The starting design is an antibody Fv modelled against the carrier domain of mitochondrial acyl carrier protein from Saccharomyces cerevisiae.

Target sequence: DQVSQRVIDVIKAFDKNSPNIANKQISSDTQFHKDLGLDSLDTVELLVAIEEEFDIEIPDKVADELRSVGETVDYIASNP

Starting design: VH: QVQLQESGPGLVAPSQSLSITCTVSGFSLTDYDVNWVRQPPGKGLEWLGMILKGGKTIYNSALKSRLSISKDNSKSQVFLKMNSLHTDDTARYYCARAEEEYLDYWGQGTTVTVSS VL: DIVLTQSPASLSASVGETVTITCRASGNVFAVLAWYQQKQGKSPQLLVYYADDLADGVPSRFSGSGSGTQYSLKINSLQPDDFGSYYCQHLLSPSTFGGGTKLEIK

Predicted starting complex, target first:
Amino acid sequence: DQVSQRVIDVIKAFDKNSPNIANKQISSDTQFHKDLGLDSLDTVELLVAIEEEFDIEIPDKVADELRSVGETVDYIASNP
Amino acid sequence: QVQLQESGPGLVAPSQSLSITCTVSGFSLTDYDVNWVRQPPGKGLEWLGMILKGGKTIYNSALKSRLSISKDNSKSQVFLKMNSLHTDDTARYYCARAEEEYLDYWGQGTTVTVSS
Amino acid sequence: DIVLTQSPASLSASVGETVTITCRASGNVFAVLAWYQQKQGKSPQLLVYYADDLADGVPSRFSGSGSGTQYSLKINSLQPDDFGSYYCQHLLSPSTFGGGTKLEIK
């Protein structure tokens, strides 16, 4: 739950689409492209911001698998 | 050349404690995580836990209350301790180096028999 | 904890055949999955990491694939040296191994 909120906070602070993101209810099912309108570059930049928030590295092979808020939260919770 | 070698007691009585030392060479324990894996006779591999390069430990959830992993970076040694042994703990015990998120080098393993 | 279910548990095959071993995860492992070969009386050896990358020195007749919860190891043109046991492992925390697949010569 704290991991989920921190991820959501990073997404809301990710400013390129602030008005659209601020108006959107974000849940674990929320998908970066489909629901938040992020393109591939936006998603890479978002995942970099998440890496900094949690002081982790997300391997490129894993980043390709992270398409939603929930998947990202699950990965972070399972990665020490 | 990367090498890991386990050294353990061989035979241990039930209810006692097991201590195994993994001595590594060819790499620094400050650069790589080390995992412990065991294999009971005729059975599959069971992950026991790991010690990260930074010193944090993570354990198999079912065994967590009985396990302790530590290391001495300057001696190139990783230690596994398991308390309250059962005959079911009879197994070959391995240490293995983790390259990122996979186990690229394994020791030969040491057999521990827990016998009443 | 994520459980890995390997199938089949054992199989017999002849030199020259192609076999596929599967590993199903109870939850997403995000391609953080490795395959190991273990010959009788020996330590496991890494074959595949990150689901589809071959370890150094592993012949190209081995290949891995998969994503999410479904992963496979394929061995083309079996050689005598390929018989033994195979294990999948995910390296998320806590890590687990699959139950193993014993590949025997027929």
């Amino acid at each position: 739950d704290q991991v989920s909120q921190r991820v959501i906070d990073v997404i809301k602070a990710f400013d390129k689409n602030s008005p659209n993101i601020a108006n959107k209810q974000i849940s674990s099912d929320t998908q970066f492209h489909k629901d938040l309108g992020l393109d591939s570059l936006d998603t890479v930049e978002l995942l970099v911001a998440i890496e900094e928030e949690f002081d982790i590295e997300i391997p490129d092979k894993v980043a390709d698998e992270l398409r939603s808020v929930g998947e990202t939260v699950d990965y972070i919770a399972s990665n020490p | 050349q990367v090498q890991l070698q386990e050294s353990g007691p061989g035979l241990v009585a039930p209810s006692q404690s097991l201590s195994i030392t993994c001595t590594v060479s060819g790499f620094s324990l400050t650069d790589y995580d080390v995992n412990w894996v065991r294999q009971p006779p005729g059975k599959g591999l069971e992950w026991l836990g790991m010690i990260l390069k930074g010193g944090k430990t993570i354990y198999n959830s079912a065994l967590k209350s009985r396990l302790s992993i530590s290391k001495d970076n300057s001696k190139s040694q990783v230690f596994l301790k398991m308390n309250s042994l059962h005959t079911d703990d009879t197994a070959r015990y391995y240490c293995a180096r983790a390259e990122e998120e996979y186990l690229d080098y394994w020791g030969q393993g040491t057999t521990v028999t827990v016998s009443s | 904890d994520i459980v890995l279910t390997q199938s089949p548990a054992s199989l017999s095959a002849s030199v020259g055949e192609t076999v596929t071993i599967t590993c199903r995860a109870s939850g997403n492992v995000f391609a953080v999955l490795a395959w190991y070969q273990q010959k009788q009386g020996k330590s496991p050896q890494l074959l595949v990491y990150y689901a589809d990358d071959l370890a150094d020195g592993v012949p190209s007749r081995f290949s891995g694939s998969g994503s999410g919860t479904q992963y496979s190891l394929k061995i083309n043109s079996l050689q005598p040296d390929d018989f033994g046991s195979y294990y999948c492992q995910h390296l998320l925390s806590p890590s687990t191994f699959g139950g193993g697949t014993k590949l025997e010569i027929k």

Binder residues are marked HC (heavy chain) or LC (light chain), and unmarked residues belong to the target. Numbering runs sequentially along each chain, with no antibody scheme. Every structure here is a computer model, and every effect on binding is predicted by scoring those models, not measured.

The light chain makes most of the contacts. LC F30 lies against E65, L66, E71, D74 and Y75, while LC A31 and the backbone of LC G68 meet E65. LC Y50 rests on P59 and K61, and LC D52 and LC D53 form salt bridges with K61. LC L92 and LC S93 cover Y75, S78 and P80, with HC L52 and HC I58 also leaning on P80. Each trial is compared with the parent, the best design so far.

The first trial is LC V32I/Y50W. LC V32 grazes V62, and LC Y50 sits on P59 and K61. Predicted affinity falls sharply, and the model finds no convincing placement for the binder. Both side chains grow, so crowding is plausible, though either could be responsible.

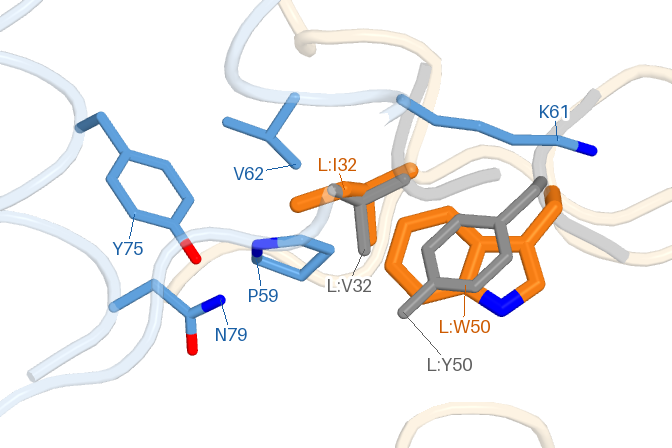
LC V32I/Y50W near P59, K61 and V62, with old side chains in gray, new ones in orange and target residues in blue. Dashes in these pictures mark polar contacts in a single prediction; the text goes by what most predictions agree on, which may be fewer bonds.

LC S93M replaces a CDR-L3 serine that touches P80 and makes a backbone-to-backbone hydrogen bond with S78. Predicted binding is essentially unchanged. Methionine keeps both contacts, which makes sense for a hydrogen bond that does not use the side chain.

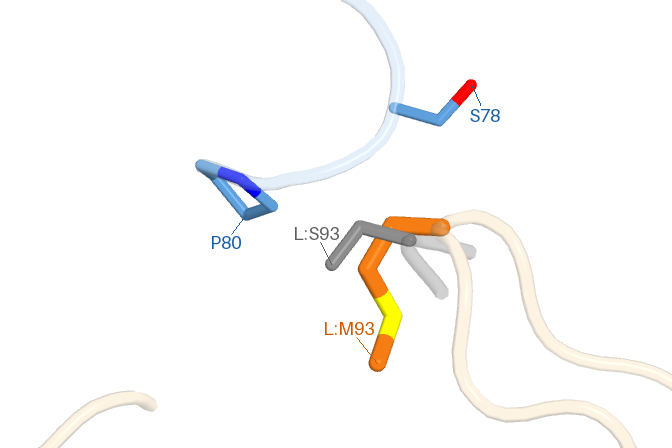
LC S93M beside S78 and P80.

LC F30W enlarges the CDR-L1 ring that lies across E65, L66, E71, D74 and Y75. The variant is predicted to bind much more weakly and has no reliable pose. Tryptophan's fused rings may be too bulky for this spot.

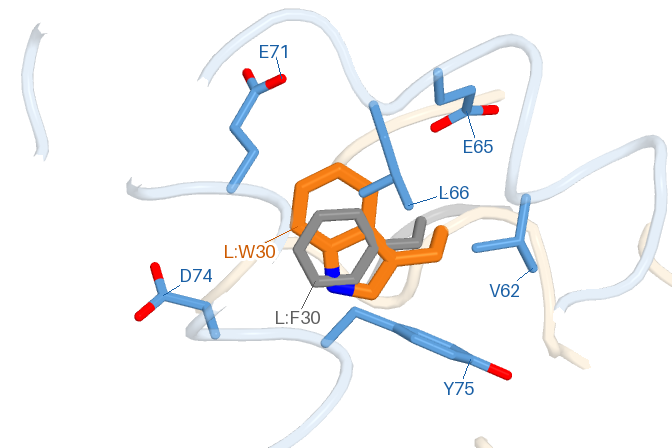
LC F30W among E65, L66, E71, D74 and Y75.

Next, HC E101K comes with LC S93L. HC E101 only brushes Y75 and N79, while LC S93 meets S78 and P80. The pair is about level with the parent by the score. Lysine hydrogen-bonds to N79 and leucine retains the serine's contacts, but HC L52 and HC I58 lose P80, so gains and losses may cancel.

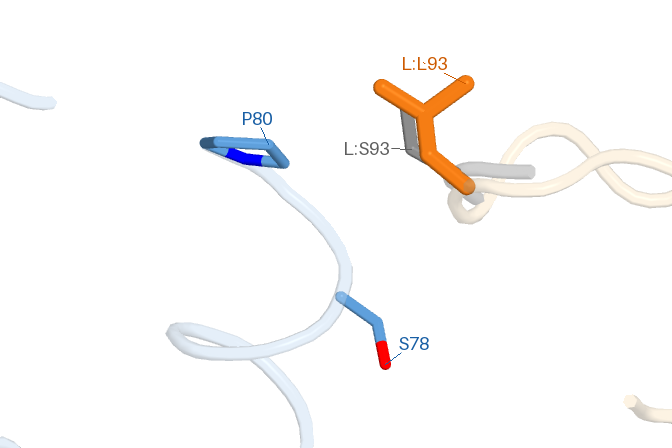
LC S93L next to S78 and P80.

LC F30N puts a small polar amide in place of the ring between L66 and Y75. It underperforms badly in silico, with no dependable docking arrangement. Asparagine probably cannot supply the broad nonpolar face that phenylalanine presents to the target.

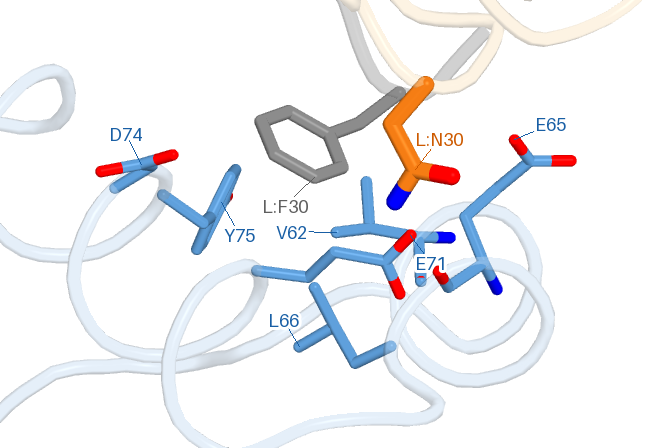
LC F30N laid onto the parent's pose, near E65, L66, D74 and Y75.

HC A98M lengthens a CDR-H3 residue that has no stable contact with the target. Predicted affinity rises, and this variant becomes the parent. Methionine makes no stable contact either, and HC L52 slips off P80, so its own contacts do not explain the gain. The effect may be indirect, through the shape of the loop: in this new parent, HC E101 hydrogen-bonds to Y75.

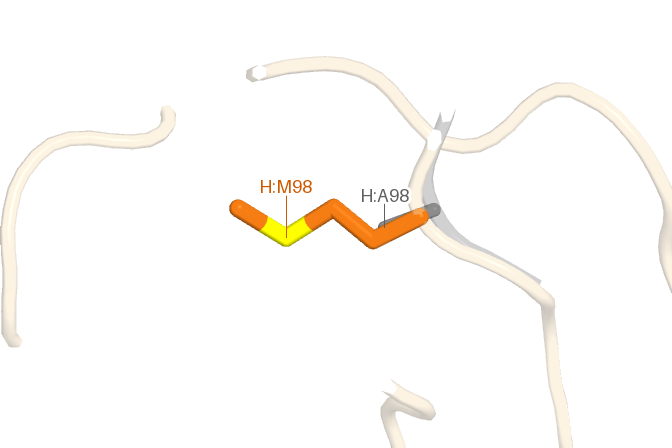
HC A98M, with no target residue close enough to draw.

LC D52G/S93A trims two side chains, the aspartate paired with K61 and the serine beside S78 and P80. Predicted binding holds roughly steady. Alanine preserves the serine's contacts, while glycine only skims K61. That salt bridge appears dispensable here, perhaps because LC D53 still offers the lysine a negative charge.

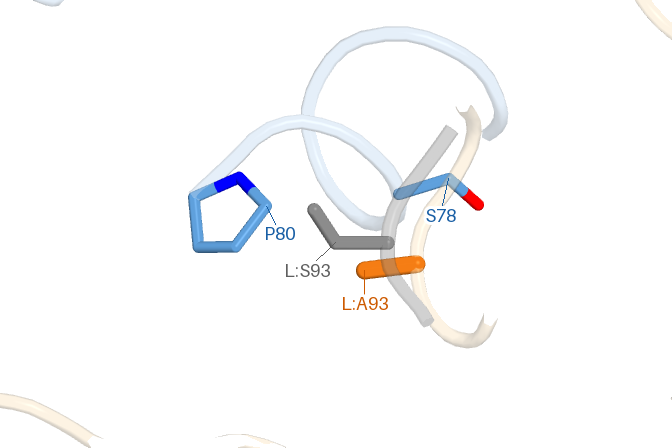
LC S93A with S78 and P80.

LC A31P/V32L alters an alanine resting on E65 and a valine lightly touching V62 and Y75. The result is far inferior by the score. Proline still meets E65 and leucine now presses on V62, but LC F30 loses E65, LC Y50 loses P59, and HC E101 loses its bond to Y75. A stiffer backbone or a larger side chain may shift the binder out of register.

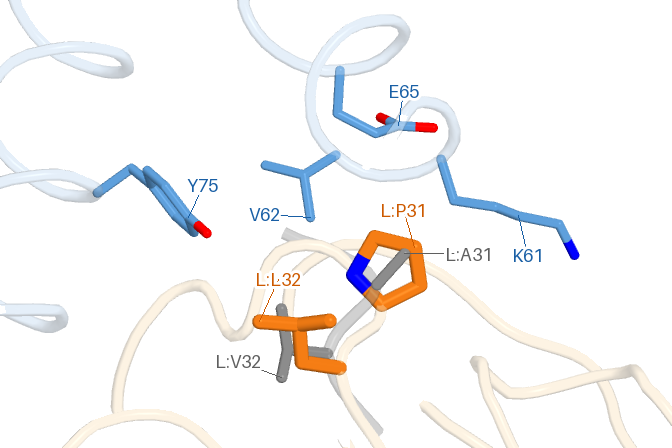
LC A31P/V32L near K61, V62, E65 and Y75.

HC E101I with LC F30Y changes both the glutamate bonded to Y75 and the ring beside L66 and D74. This variant is predicted to bind more weakly. Tyrosine keeps the ring's contacts and adds a hydrogen bond to D74, and HC L52 regains P80, but isoleucine makes no lasting contact. Losing the polar link to Y75 may outweigh the additions, though this trial cannot separate the mutations.

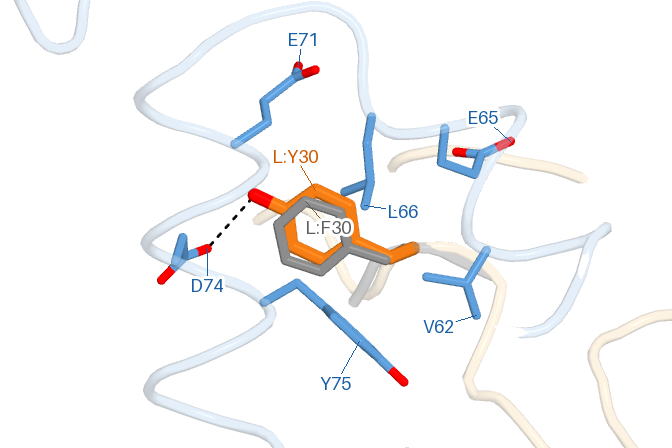
LC F30Y among E65, L66, E71, D74 and Y75.

LC F30I/S93M swaps the same ring for a branched aliphatic group and replaces the serine at S78 and P80. Predicted binding is greatly reduced, and no trustworthy pose emerges. Since LC S93M alone was neutral in the starting design, isoleucine is the likelier cause. Hydrophobicity without a flat ring seems insufficient here.

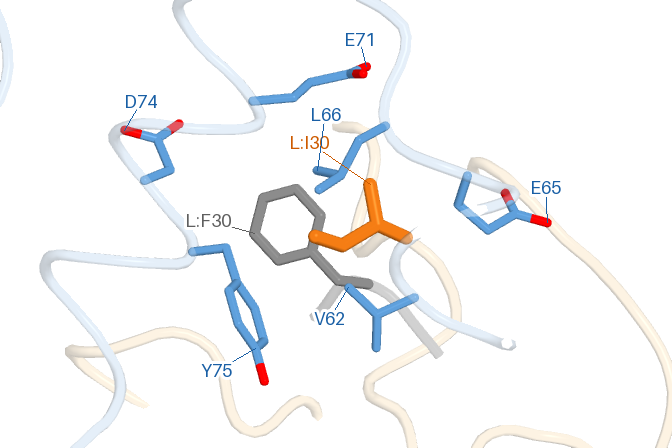
LC F30I near E65, L66, D74 and Y75.

LC D52Y puts an aromatic ring where the aspartate pairs with K61. Predicted affinity falls. Tyrosine finds no steady partner, and the backbone hydrogen bond from LC G68 to E65 disappears. Glycine gave up the same salt bridge without an evident cost, so bulk disturbing the neighborhood is a better explanation than lost charge alone.

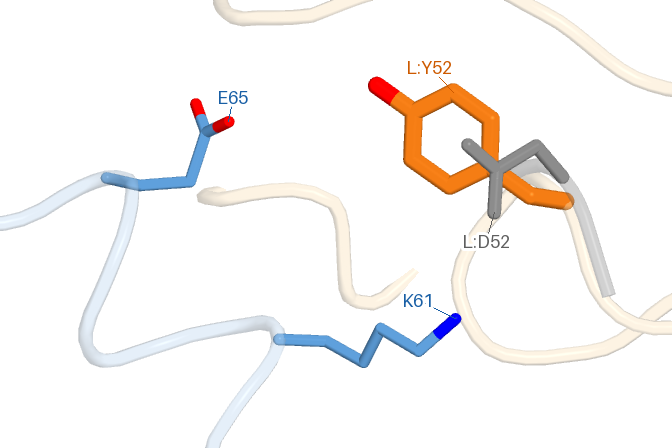
LC D52Y beside K61 and E65.

HC E101I now joins LC S93M, replacing the partner of Y75 and the serine next to S78 and P80. The combination underperforms in silico. Methionine again keeps the serine's contacts, and isoleucine again fails to engage the target. With the methionine neutral earlier, the missing hydrogen bond at HC 101 is the likely cost.

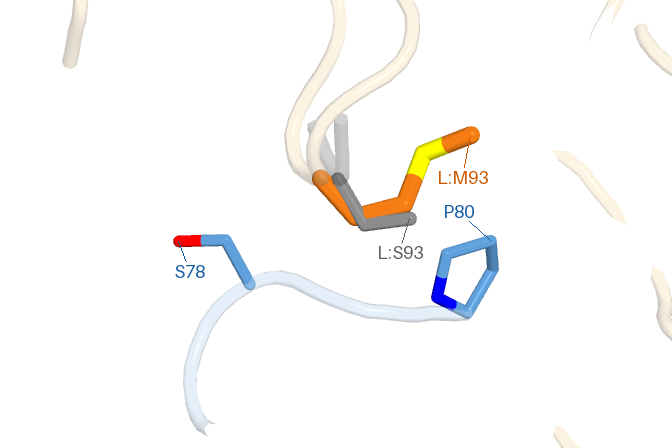
LC S93M alongside S78 and P80.

HC E101H with LC F30Y revisits the glutamate at Y75 and the ring on the L66 and D74 patch. The variant is predicted to bind more tightly and takes over as the parent. Histidine hydrogen-bonds to N79, tyrosine adds its bond to D74 while keeping the ring's packing, and HC L52 returns to P80. This design differs from the earlier tyrosine variant only at HC 101, so histidine outperforms isoleucine in silico, probably by supplying a polar partner. Tyrosine's own share remains unknown.

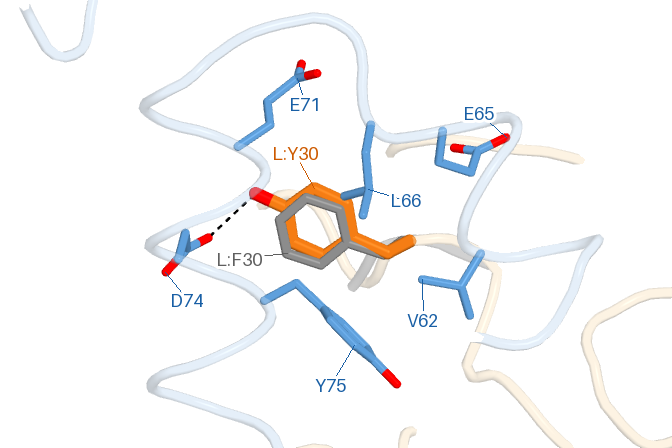
LC F30Y with E65, L66, E71, D74 and Y75.

LC Y30F/S93G removes the hydroxyl bonded to D74 and the side chain of the serine at S78 and P80. Predicted affinity drops steeply. Phenylalanine keeps the packing but cannot make the hydrogen bond, while glycine only grazes S78 and P80 and loses the backbone bond. Glycine's flexibility may loosen CDR-L3, but either mutation could account for the fall.

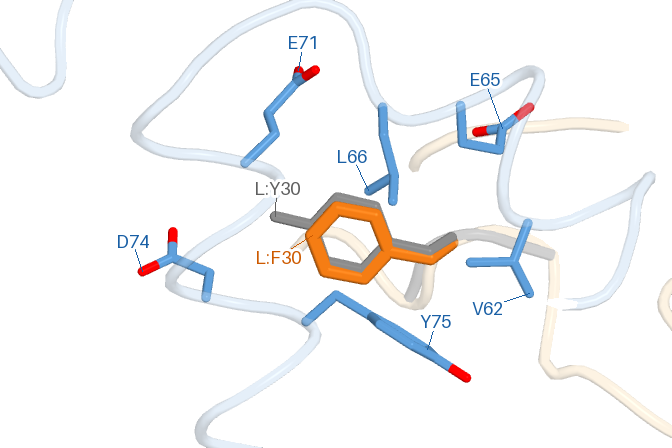
LC Y30F near E65, L66, D74 and Y75.

HC H101F exchanges the histidine bonded to N79 for a nonpolar ring. It is predicted to bind far more weakly. Phenylalanine settles against P80 and has no group to bond with N79. Together with the isoleucine results, this suggests that hydrogen bonding matters more here than hydrophobic packing.

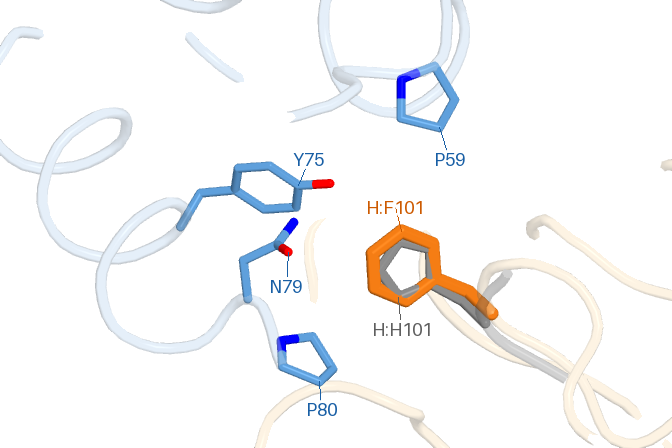
HC H101F among P59, Y75, N79 and P80.

HC I58Y with LC L92S changes an isoleucine on P80 and a leucine on Y75 and S78. The pair falls well short of the parent in silico. Tyrosine still reaches P80, and LC S93 gains a hydrogen bond to the S78 backbone, but the new serine touches only S78. Uncovering Y75 is a plausible cost, although the larger ring at HC 58 may contribute.

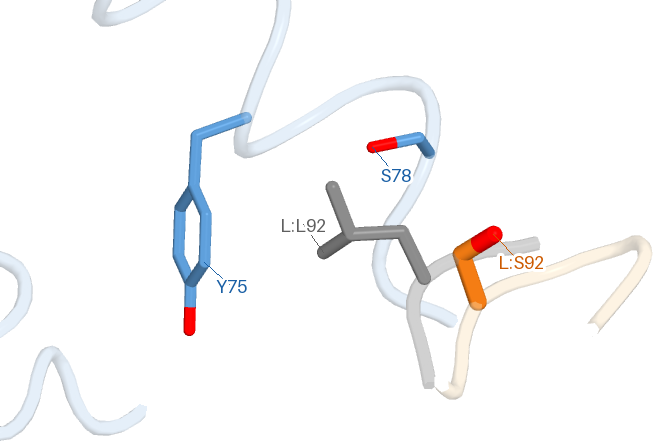
LC L92S beside Y75 and S78.

HC K56N removes a positive charge from a CDR-H2 position with no persistent target contact. Predicted binding is about the same. Asparagine also stays clear of the target, consistent with a position that plays little part in the interface.

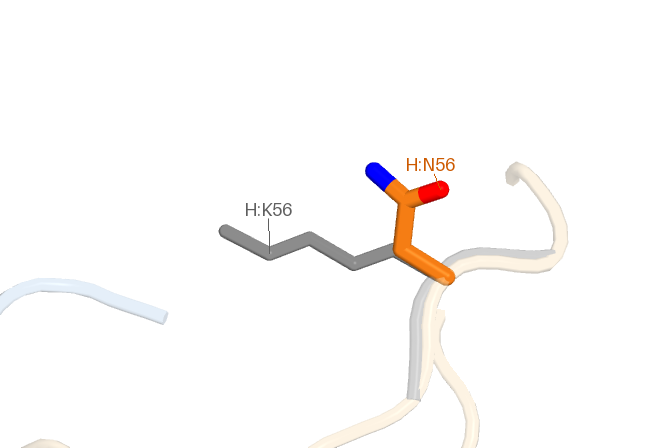
HC K56N, with no target residue within drawing range.

HC D31S with LC L91M replaces an aspartate that has no stable target contact and a leucine that just reaches P80. The variant is superior by the score and is carried forward. Serine remains out of contact, methionine only brushes P80, and LC S93 stops packing on P80, so the contacts do not explain the gain. Removing a negative charge could suit this acidic target, but neither mutation is tested alone.

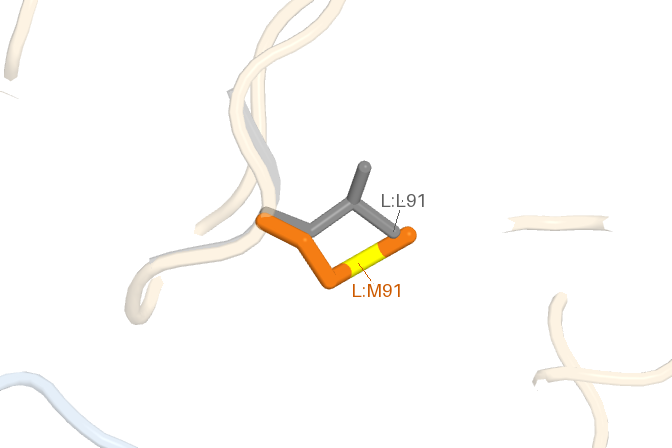
LC L91M, with no target residue near enough to show.

That variant is the best overall, combining HC D31S/A98M/E101H with LC F30Y/L91M. It is predicted to bind much more tightly than the starting design, and its interface is modelled with confidence.

Final design: VH: QVQLQESGPGLVAPSQSLSITCTVSGFSLTSYDVNWVRQPPGKGLEWLGMILKGGKTIYNSALKSRLSISKDNSKSQVFLKMNSLHTDDTARYYCARMEEHYLDYWGQGTTVTVSS VL: DIVLTQSPASLSASVGETVTITCRASGNVYAVLAWYQQKQGKSPQLLVYYADDLADGVPSRFSGSGSGTQYSLKINSLQPDDFGSYYCQHMLSPSTFGGGTKLEIK

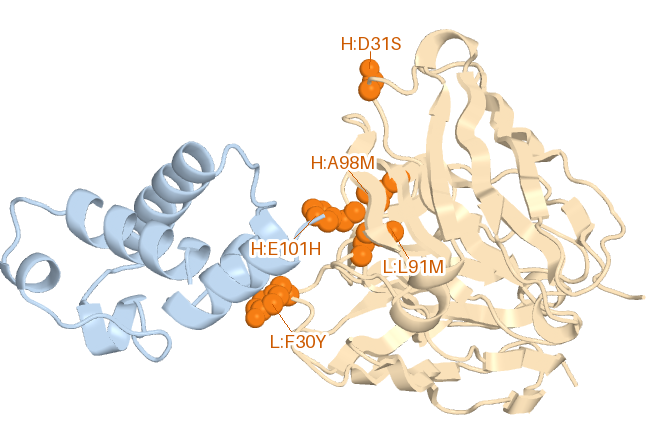
The final complex, with the target in pale blue, the binder in pale orange and the changed side chains as orange spheres.

For this target, the predictions favor a six-membered aromatic ring at LC 30, lying across E65, L66, E71, D74 and Y75, with tyrosine able to add a hydrogen bond to D74. At HC 101 they favor a polar side chain that can reach N79 or Y75, with histidine in the best design. That design also keeps LC L92 on Y75 and S78, surrounds P80 with nonpolar HC M50, HC L52 and HC I58, and meets K61 with LC Y50, LC D52 and LC D53. LC 93 bonds through its backbone and accepts serine, alanine, leucine or methionine. HC M98 and the pairing of HC S31 with LC M91 are favored for reasons the contacts leave open.

The predictions argue against tryptophan, asparagine or isoleucine at LC 30, a nonpolar residue at HC 101, and tyrosine at LC 52. Larger or stiffer residues at LC 31, LC 32 and LC 50, glycine at LC 93, serine at LC 92 and tyrosine at HC 58 also call for caution, though each appears only as part of a pair.